Target, a plasmid stabilisation system protein from Bacillota: MRYNIKYEKNCLKYLKKLDKNTQLRIIKSINQLPFGDVKKLHGNMEDYRLRVGKYRIIFSKDEKNLIINIIQIASRGEVYSKL

Starting nanobody (VHH): QLQLVETGGGLVKPGGSLRLSCVVSGFDLEYYLMAWVRQAPGKELEWVSTILAGVGLAYYEDSVRGRFTISTDNAKNTLYLQMSSLKPEDTAVYYCARGNSLFSRNVEWMDPWGQGTQVTVSS

In silico complex, binder last:
């Protein structure tokens, strides 16, 4: 069973500013979720991190509706907004 | 409830044009992958095109590239397929669906689907 992928508005804005090859690399890796270089984040939330080169993608899974929600995209050295 | 409603199908001569519409309710299409898929008589479902409207990326099946254009009007929550230079082999029921991959030729996990609109290209 596969998930539908929702991109939150900030992630769409972030992706739109990247060069096309980088956009496609990140989107391809997102399309392989929940597989890939994935780590569950600490805390009571169902949040995860996908690593794509220097980029980190924060996502959650909505198991009821079978949606993966892409919450944030950042490069290494950028501050994650989950604080 | 999620709902997709296709309109704009019909009978057209070879070389003609049609514009298909898909009105979406229950979710904002801008934040998802949206696709057109077709089924010709007696054939399997065939992916036609996918768009991620929020980034402005669109991809097409080889046989329609240069002839068909996928687009959205996000304010109306509506997906379009502009078809030009139509050929008899484009005759099919055309469905809109919410996709799960920008490059997907796999229609198996698309959800939800519309009911389809018939396009007939004949002399």
């Amino acid at each position: 069973m596969r998930y539908n992928i929702k991109y939150e508005k900030n992630c769409l804005k972030y992706l739109k500013k990247l060069d096309k090859n980088t956009q496609l690399r990140i989107i391809k890796s997102i399309n392989q979720l929940p597989f890939g270089d994935v780590k569950k984040l600490h805390g009571n939330m169902e949040d995860y991190r996908l690593r794509v080169g220097k980029y980190r993608i924060i996502f959650s899974k909505d198991e009821k509706n079978l949606i993966i929600n892409i919450i944030q995209i950042a490069s290494r050295g950028e501050v994650y907004s989950k604080l | 409830q999620l709902q997709l409603v296709e309109t704009g199908g019909g009978l057209v001569k070879p070389g003609g044009s049609l514009r298909l519409s898909c009105v979406v309710s229950g979710f904002d299409l801008e934040y998802y992958l949206m696709a057109w898929v077709r089924q010709a008589p007696g054939k399997e479902l065939e992916w036609v095109s996918t768009i991620l409207a929020g980034v402005g990326l669109a991809y097409y099946e080889d046989s329609v590239r240069g002839r068909f254009t996928i687009s959205t009007d996000n304010a109306k929550n509506t997906l379009y397929l502009q078809m030009s230079s139509l050929k008899p082999e484009d005759t099919a029921v055309y469905y809109c669906a919410r996709g799960n991959s920008l490059f997907s030729r796999n229609v198996e996990w698309m959800d939800p689907w519309g009911q389809g609109t018939q396009v007939t290209v004949s002399s």

The site spans the target's N-terminal loop (Met1 to Tyr3), the following strand (Asn4 to Tyr7) and a helical surface bearing Leu12, Leu15, Leu24, Ile27, Asn31 and several lysines. The binder starts with CDR1 along the strand, CDR2 on the leucines, and CDR3 reaching from the N-terminus to target Asn31. Numbering is sequential along each chain and follows no antibody scheme. All structures and binding effects here are computed, not measured.

## Round 1: L33M

With L33M, predicted affinity increases. Leu33 of CDR1 only grazes target Asn31, whereas methionine packs against target Tyr7. The longer, more flexible side chain probably reaches a ring that leucine cannot, and Met33 enters the template, the best design so far.

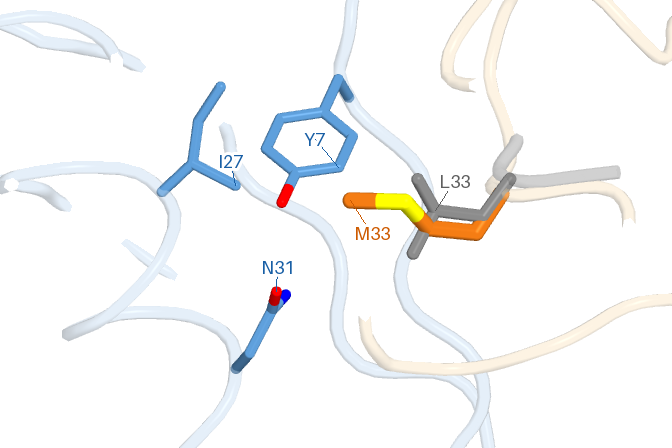
L33M with target Tyr7, Ile27 and Asn31, the old side chain in gray, the new in orange and target residues in blue. In every panel, a dashed line is a polar contact in that particular model; only those that persist from model to model count as bonds in the text.

## Round 2: G54Q

G54Q is predicted to be strongly deleterious. Gly54 of CDR2 lies just within reach of target Leu12 and Lys16, and with glutamine the model finds no reliable pose. There may be little room for a side chain, or the loop may need glycine's backbone freedom.

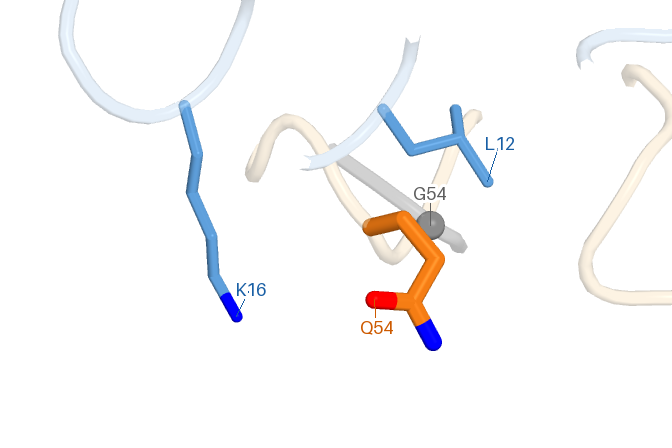
G54Q beside target Leu12 and Lys16.

## Round 3: S101N

Predicted affinity rises with S101N. Both serine and asparagine at this CDR3 position rest on target Asn31, so the visible gains lie elsewhere: binder Met33 picks up target Ile5 and Asn31, and binder Phe103 meets target Leu24. The larger amide may help settle the neighbouring loops. Asn101 is carried forward.

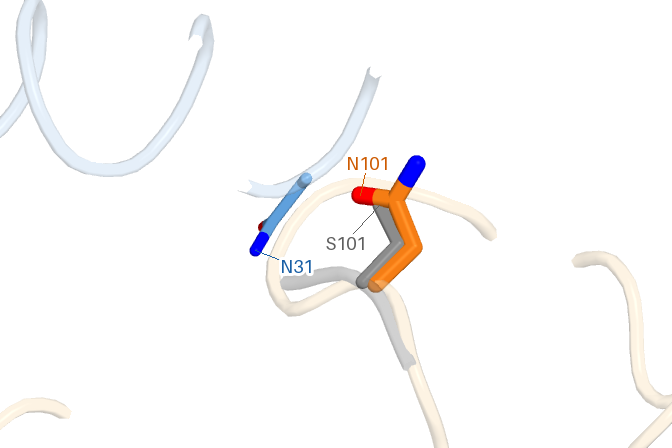
S101N with target Asn31.

## Round 4: R98M

R98M makes the nanobody far less likely to bind, by the model. At the base of CDR3, methionine lies against target Asn4 as arginine does. Other contacts shift both ways, with binder Met33 losing target Ile5 and Asn31 and binder Leu52 gaining target Leu12. Arginine's charged end may help organise the loops, though the contacts do not establish this.

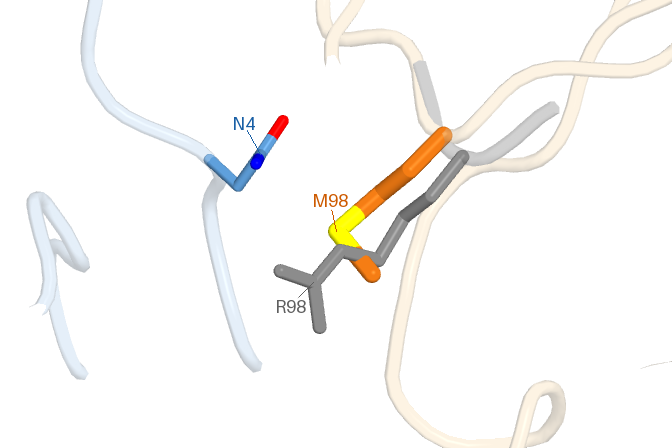
R98M next to target Asn4.

## Round 5: E30F+Y32E+N100V

Predicted affinity falls steeply with E30F+Y32E+N100V. The new Phe30 reaches target Lys9 and Leu12, but Glu32 gives up tyrosine's packing on target Ile5 and Lys6, and Val100 lacks asparagine's hydrogen bonds to the backbone of target Met1 and Tyr3. Binder Tyr31 also loses its main-chain hydrogen bond with target Tyr7. The hold on the strand seems to loosen, although no single substitution can be blamed.

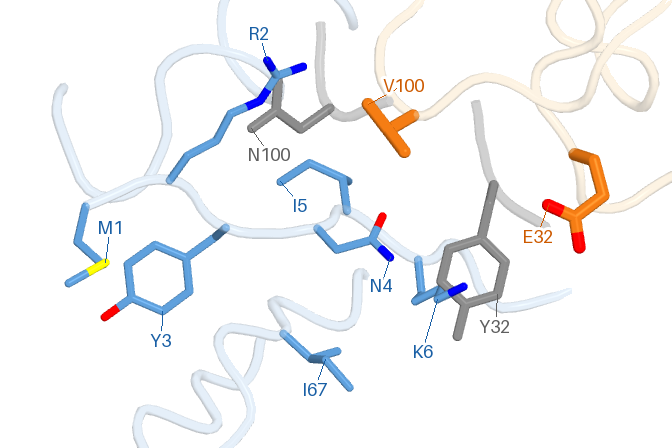
Y32E+N100V with target Met1 through Lys6 and Ile67.

## Round 6: R98Y

R98Y is predicted to be very damaging. Tyrosine keeps the contact with target Asn4, yet binder Met33 leaves target Ile5 and binder Asn101 leaves target Asn31, despite gains elsewhere. With both a flexible and an aromatic replacement faring badly, simply covering that spot appears insufficient.

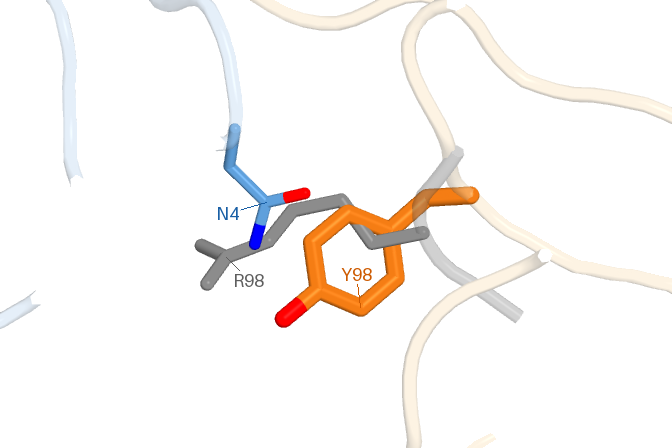
R98Y beside target Asn4.

## Round 7: Y32Q

Y32Q sharply decreases predicted affinity. The template's Tyr32 lies across target Ile5 and Lys6, while the glutamine variant cannot be placed with confidence. A broad ring probably suits the aliphatic parts of these strand residues better than a flexible amide does.

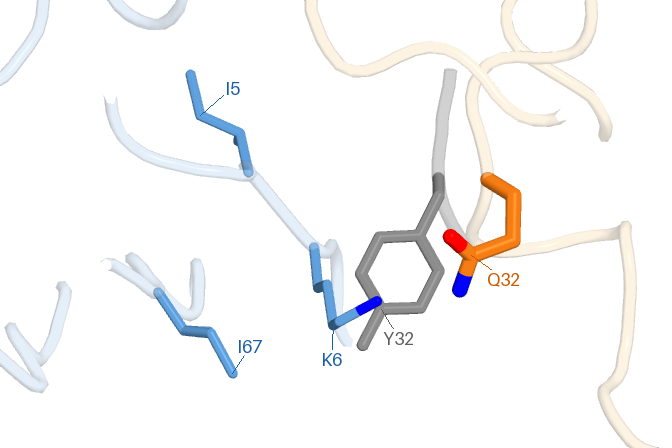
Y32Q with target Ile5, Lys6 and Ile67.

## Round 8: V55E

By the model, V55E leaves the design much less likely to bind. Val55 of CDR2 nestles among target Leu12, Leu15 and Gln23, and no convincing pose emerges with glutamate. Burying a carboxylate against leucines is presumably too costly, even with target lysines nearby.

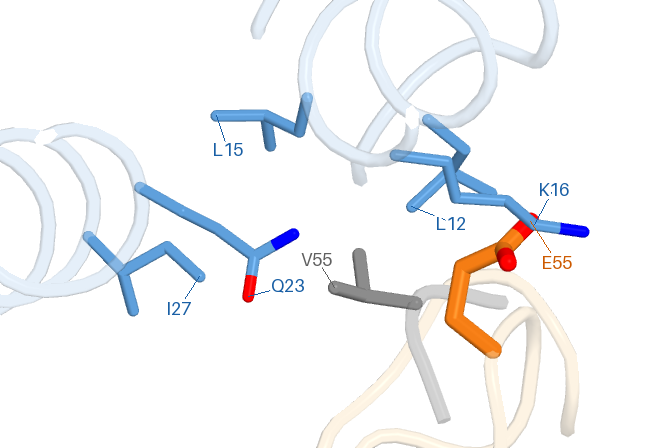
V55E laid onto the template's pose, with target Leu12, Leu15, Lys16, Gln23 and Ile27.

## Round 9: E30Y+W109V+D111T

E30Y+W109V+D111T is predicted to be neutral, and the template stays. Tyr30 packs on target Leu12, which glutamate only brushes. Val109 retains tryptophan's contact with target Arg2 but not Met1, and Thr111 preserves the backbone hydrogen bond to target Asn4. These positions may be permissive, or gains and losses may cancel.

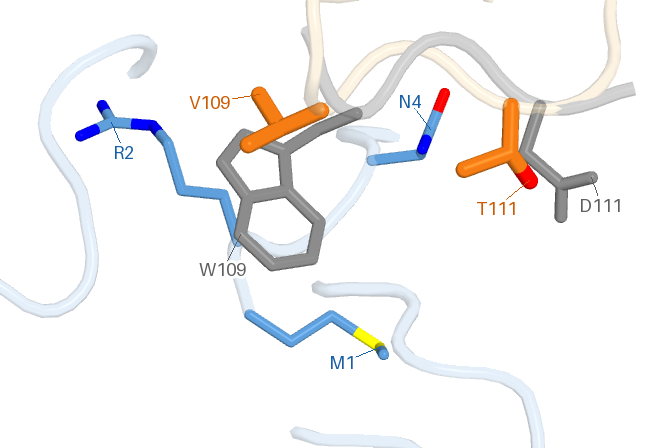
W109V+D111T with target Met1, Arg2 and Asn4.

## Round 10: G54L

Predicted affinity falls a long way with G54L. Leucine does engage target Leu12 more fully than glycine, but binder Tyr31 loses that same residue, and binder Met33 and Leu102 lose their contacts with target Asn31. The added bulk seems to gain local packing by disturbing the wider fit.

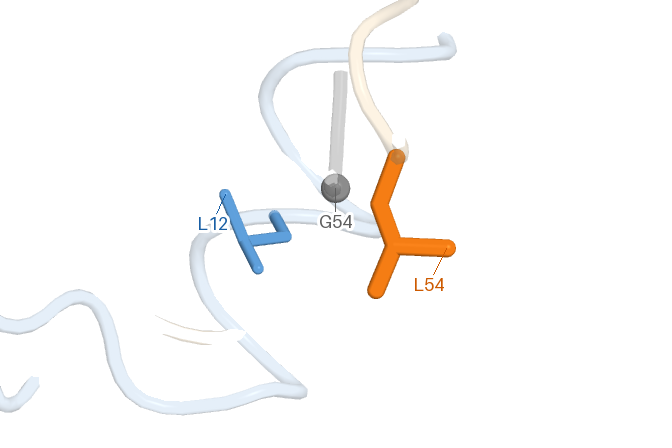
G54L beside target Leu12.

## Round 11: Y32D

Y32D is predicted to be severely deleterious. Without the ring that covers target Ile5 and Lys6, the model again settles on no dependable pose. Aspartate could in principle pair with the lysine, but neither acid tried here appears to replace aromatic packing.

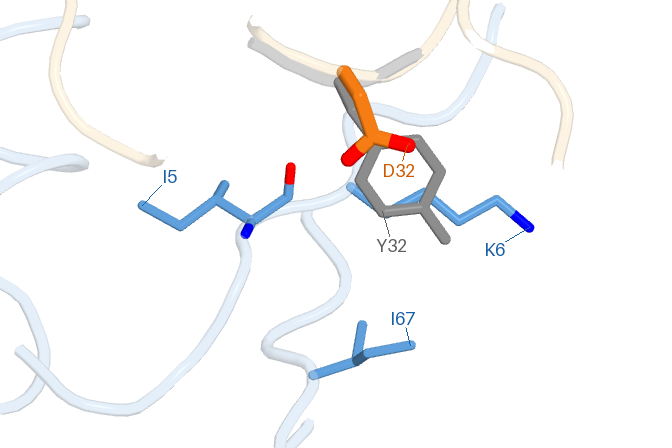
Y32D laid onto the template's pose, with target Ile5, Lys6 and Ile67.

## Round 12: G99I

With G99I, predicted affinity decreases. Gly99 of CDR3 touches target Asn4 lightly, whereas isoleucine makes no lasting target contact. Amid some gains elsewhere, binder Met33 loses target Ile5 and binder Phe103 loses target Ile27. A branched side chain may distort the loop while adding nothing to the interface itself.

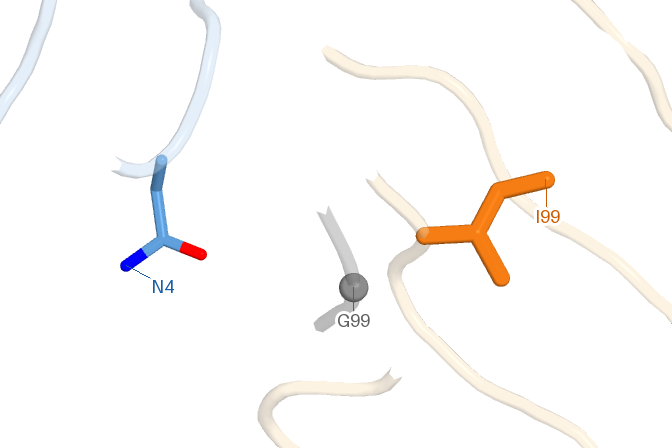
G99I near target Asn4.

## Round 13: Y32F+R98K+N100D

Y32F+R98K+N100D is predicted to be highly damaging. In the template these positions contact the target's strand and N-terminal backbone, but the variant has no trustworthy pose. Each substitution looks conservative, and the effects of the missing hydroxyl, the altered basic group and the new negative charge cannot be separated.

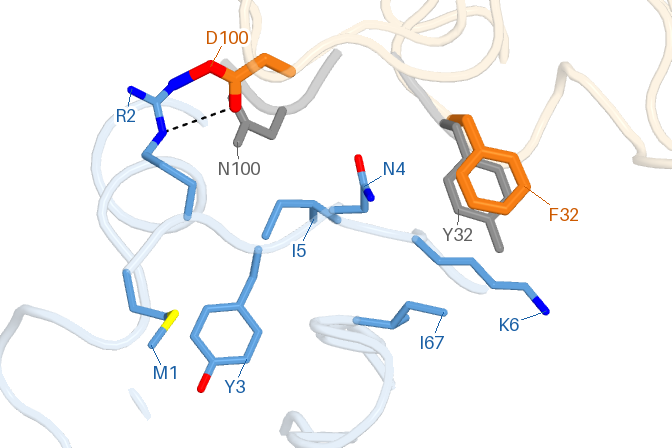
Y32F+N100D with target Met1 through Lys6 and Ile67.

## Round 14: G54D

The G54D variant is far less likely to bind, by the model. Where glycine skims target Leu12 and Lys16, aspartate yields no well-defined complex. Amide, hydrophobic and acidic replacements all fare badly, which points to a need for glycine's size or conformation.

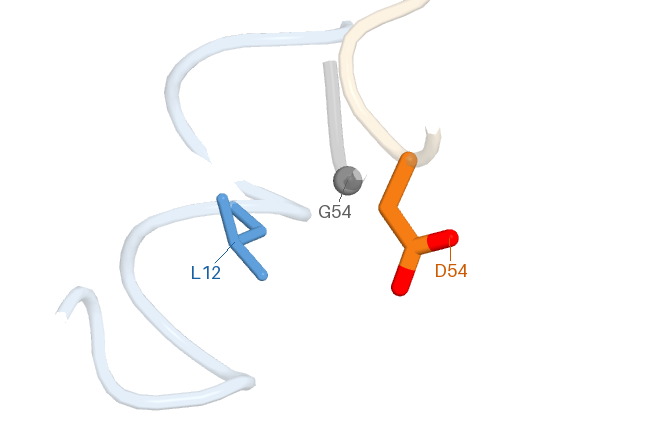
G54D next to target Leu12.

## Round 15: Y31W+N100V+N101Q

Predicted affinity decreases greatly with Y31W+N100V+N101Q. Trp31 keeps target Lys6 and the main-chain bond with Tyr7, but drops tyrosine's packing on Lys9 and Leu12. Val100 again forfeits the bonds to the target's N-terminal backbone, and Gln101 scarcely reaches target Asn31. N100V recurs from round 5, which makes it a suspect, but it is never tested alone.

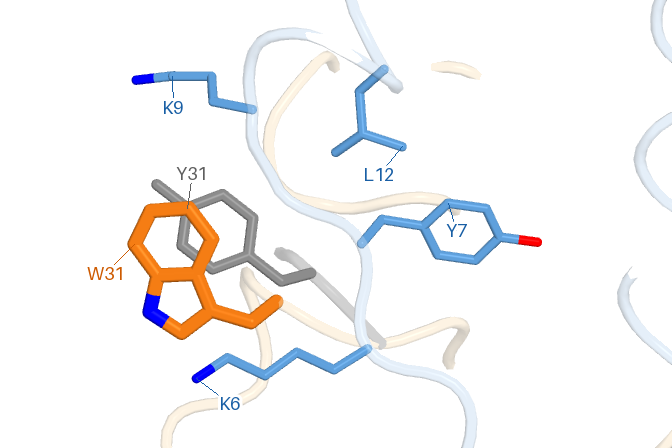
Y31W with target Lys6, Tyr7, Lys9 and Leu12.

## Round 16: M33Y+V55I+E108D

M33Y+V55I+E108D is predicted to be beneficial and becomes the template. Tyr33 keeps methionine's packing on target Ile5 and Asn31, adds Tyr7, and hydrogen-bonds to both Tyr7 and Asn31. Ile55 stays on target Leu12 and Gln23 while trading Leu15 for Lys16, and neither acid at binder position 108 contacts the target steadily. Tyrosine's ring and hydroxyl offer a plausible explanation, but its contribution is not isolated.

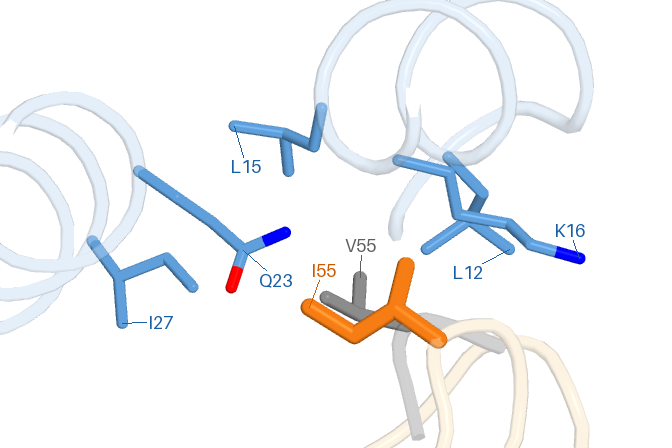
V55I among target Leu12, Leu15, Lys16, Gln23 and Ile27.

## What the predictions favor

The best design comes from round 16. It carries L33Y+V55I+S101N+E108D relative to the start, with far higher predicted affinity and a confidently modelled interface.

Final sequence: QLQLVETGGGLVKPGGSLRLSCVVSGFDLEYYYMAWVRQAPGKELEWVSTILAGIGLAYYEDSVRGRFTISTDNAKNTLYLQMSSLKPEDTAVYYCARGNNLFSRNVDWMDPWGQGTQVTVSS

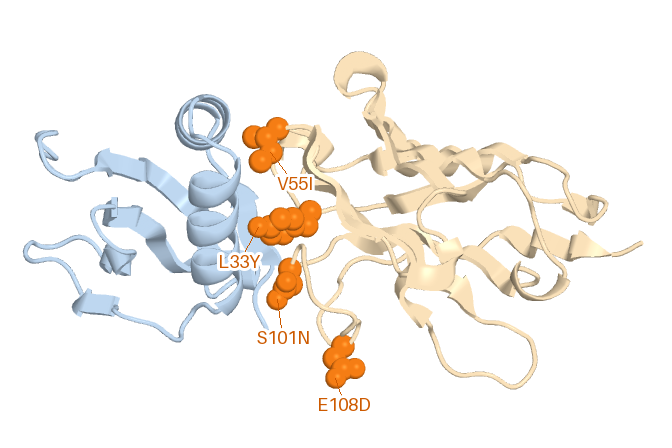
The final complex, target in pale blue and binder in pale orange, with side chains that differ from the start as orange spheres.

The predictions favor an aromatic CDR1 along the target's strand. Binder Tyr31 pairs its backbone with target Tyr7, binder Tyr32 covers target Ile5 and Lys6, and position 33 suits a side chain long enough to bridge the strand and target Asn31, tyrosine in the best design. The helical surface favors hydrophobic partners, with binder Leu52 and Ile55 around target Leu12, and binder Leu57, Tyr59, Leu102 and Phe103 over target Leu24 and Ile27.

In CDR3, the model prefers asparagine to serine at 101, and the best design retains Asn100 for hydrogen bonds to the target's N-terminal backbone. Arg98 is favored over the replacements tried, although its packing on target Asn4 is absent from the final complex. Binder positions 30, 109 and 111 tolerate at least one joint change. The predictions argue against adding side chains at binder Gly54 or Gly99, placing an acid at 55, or exchanging the ring at 32 for an amide or acid.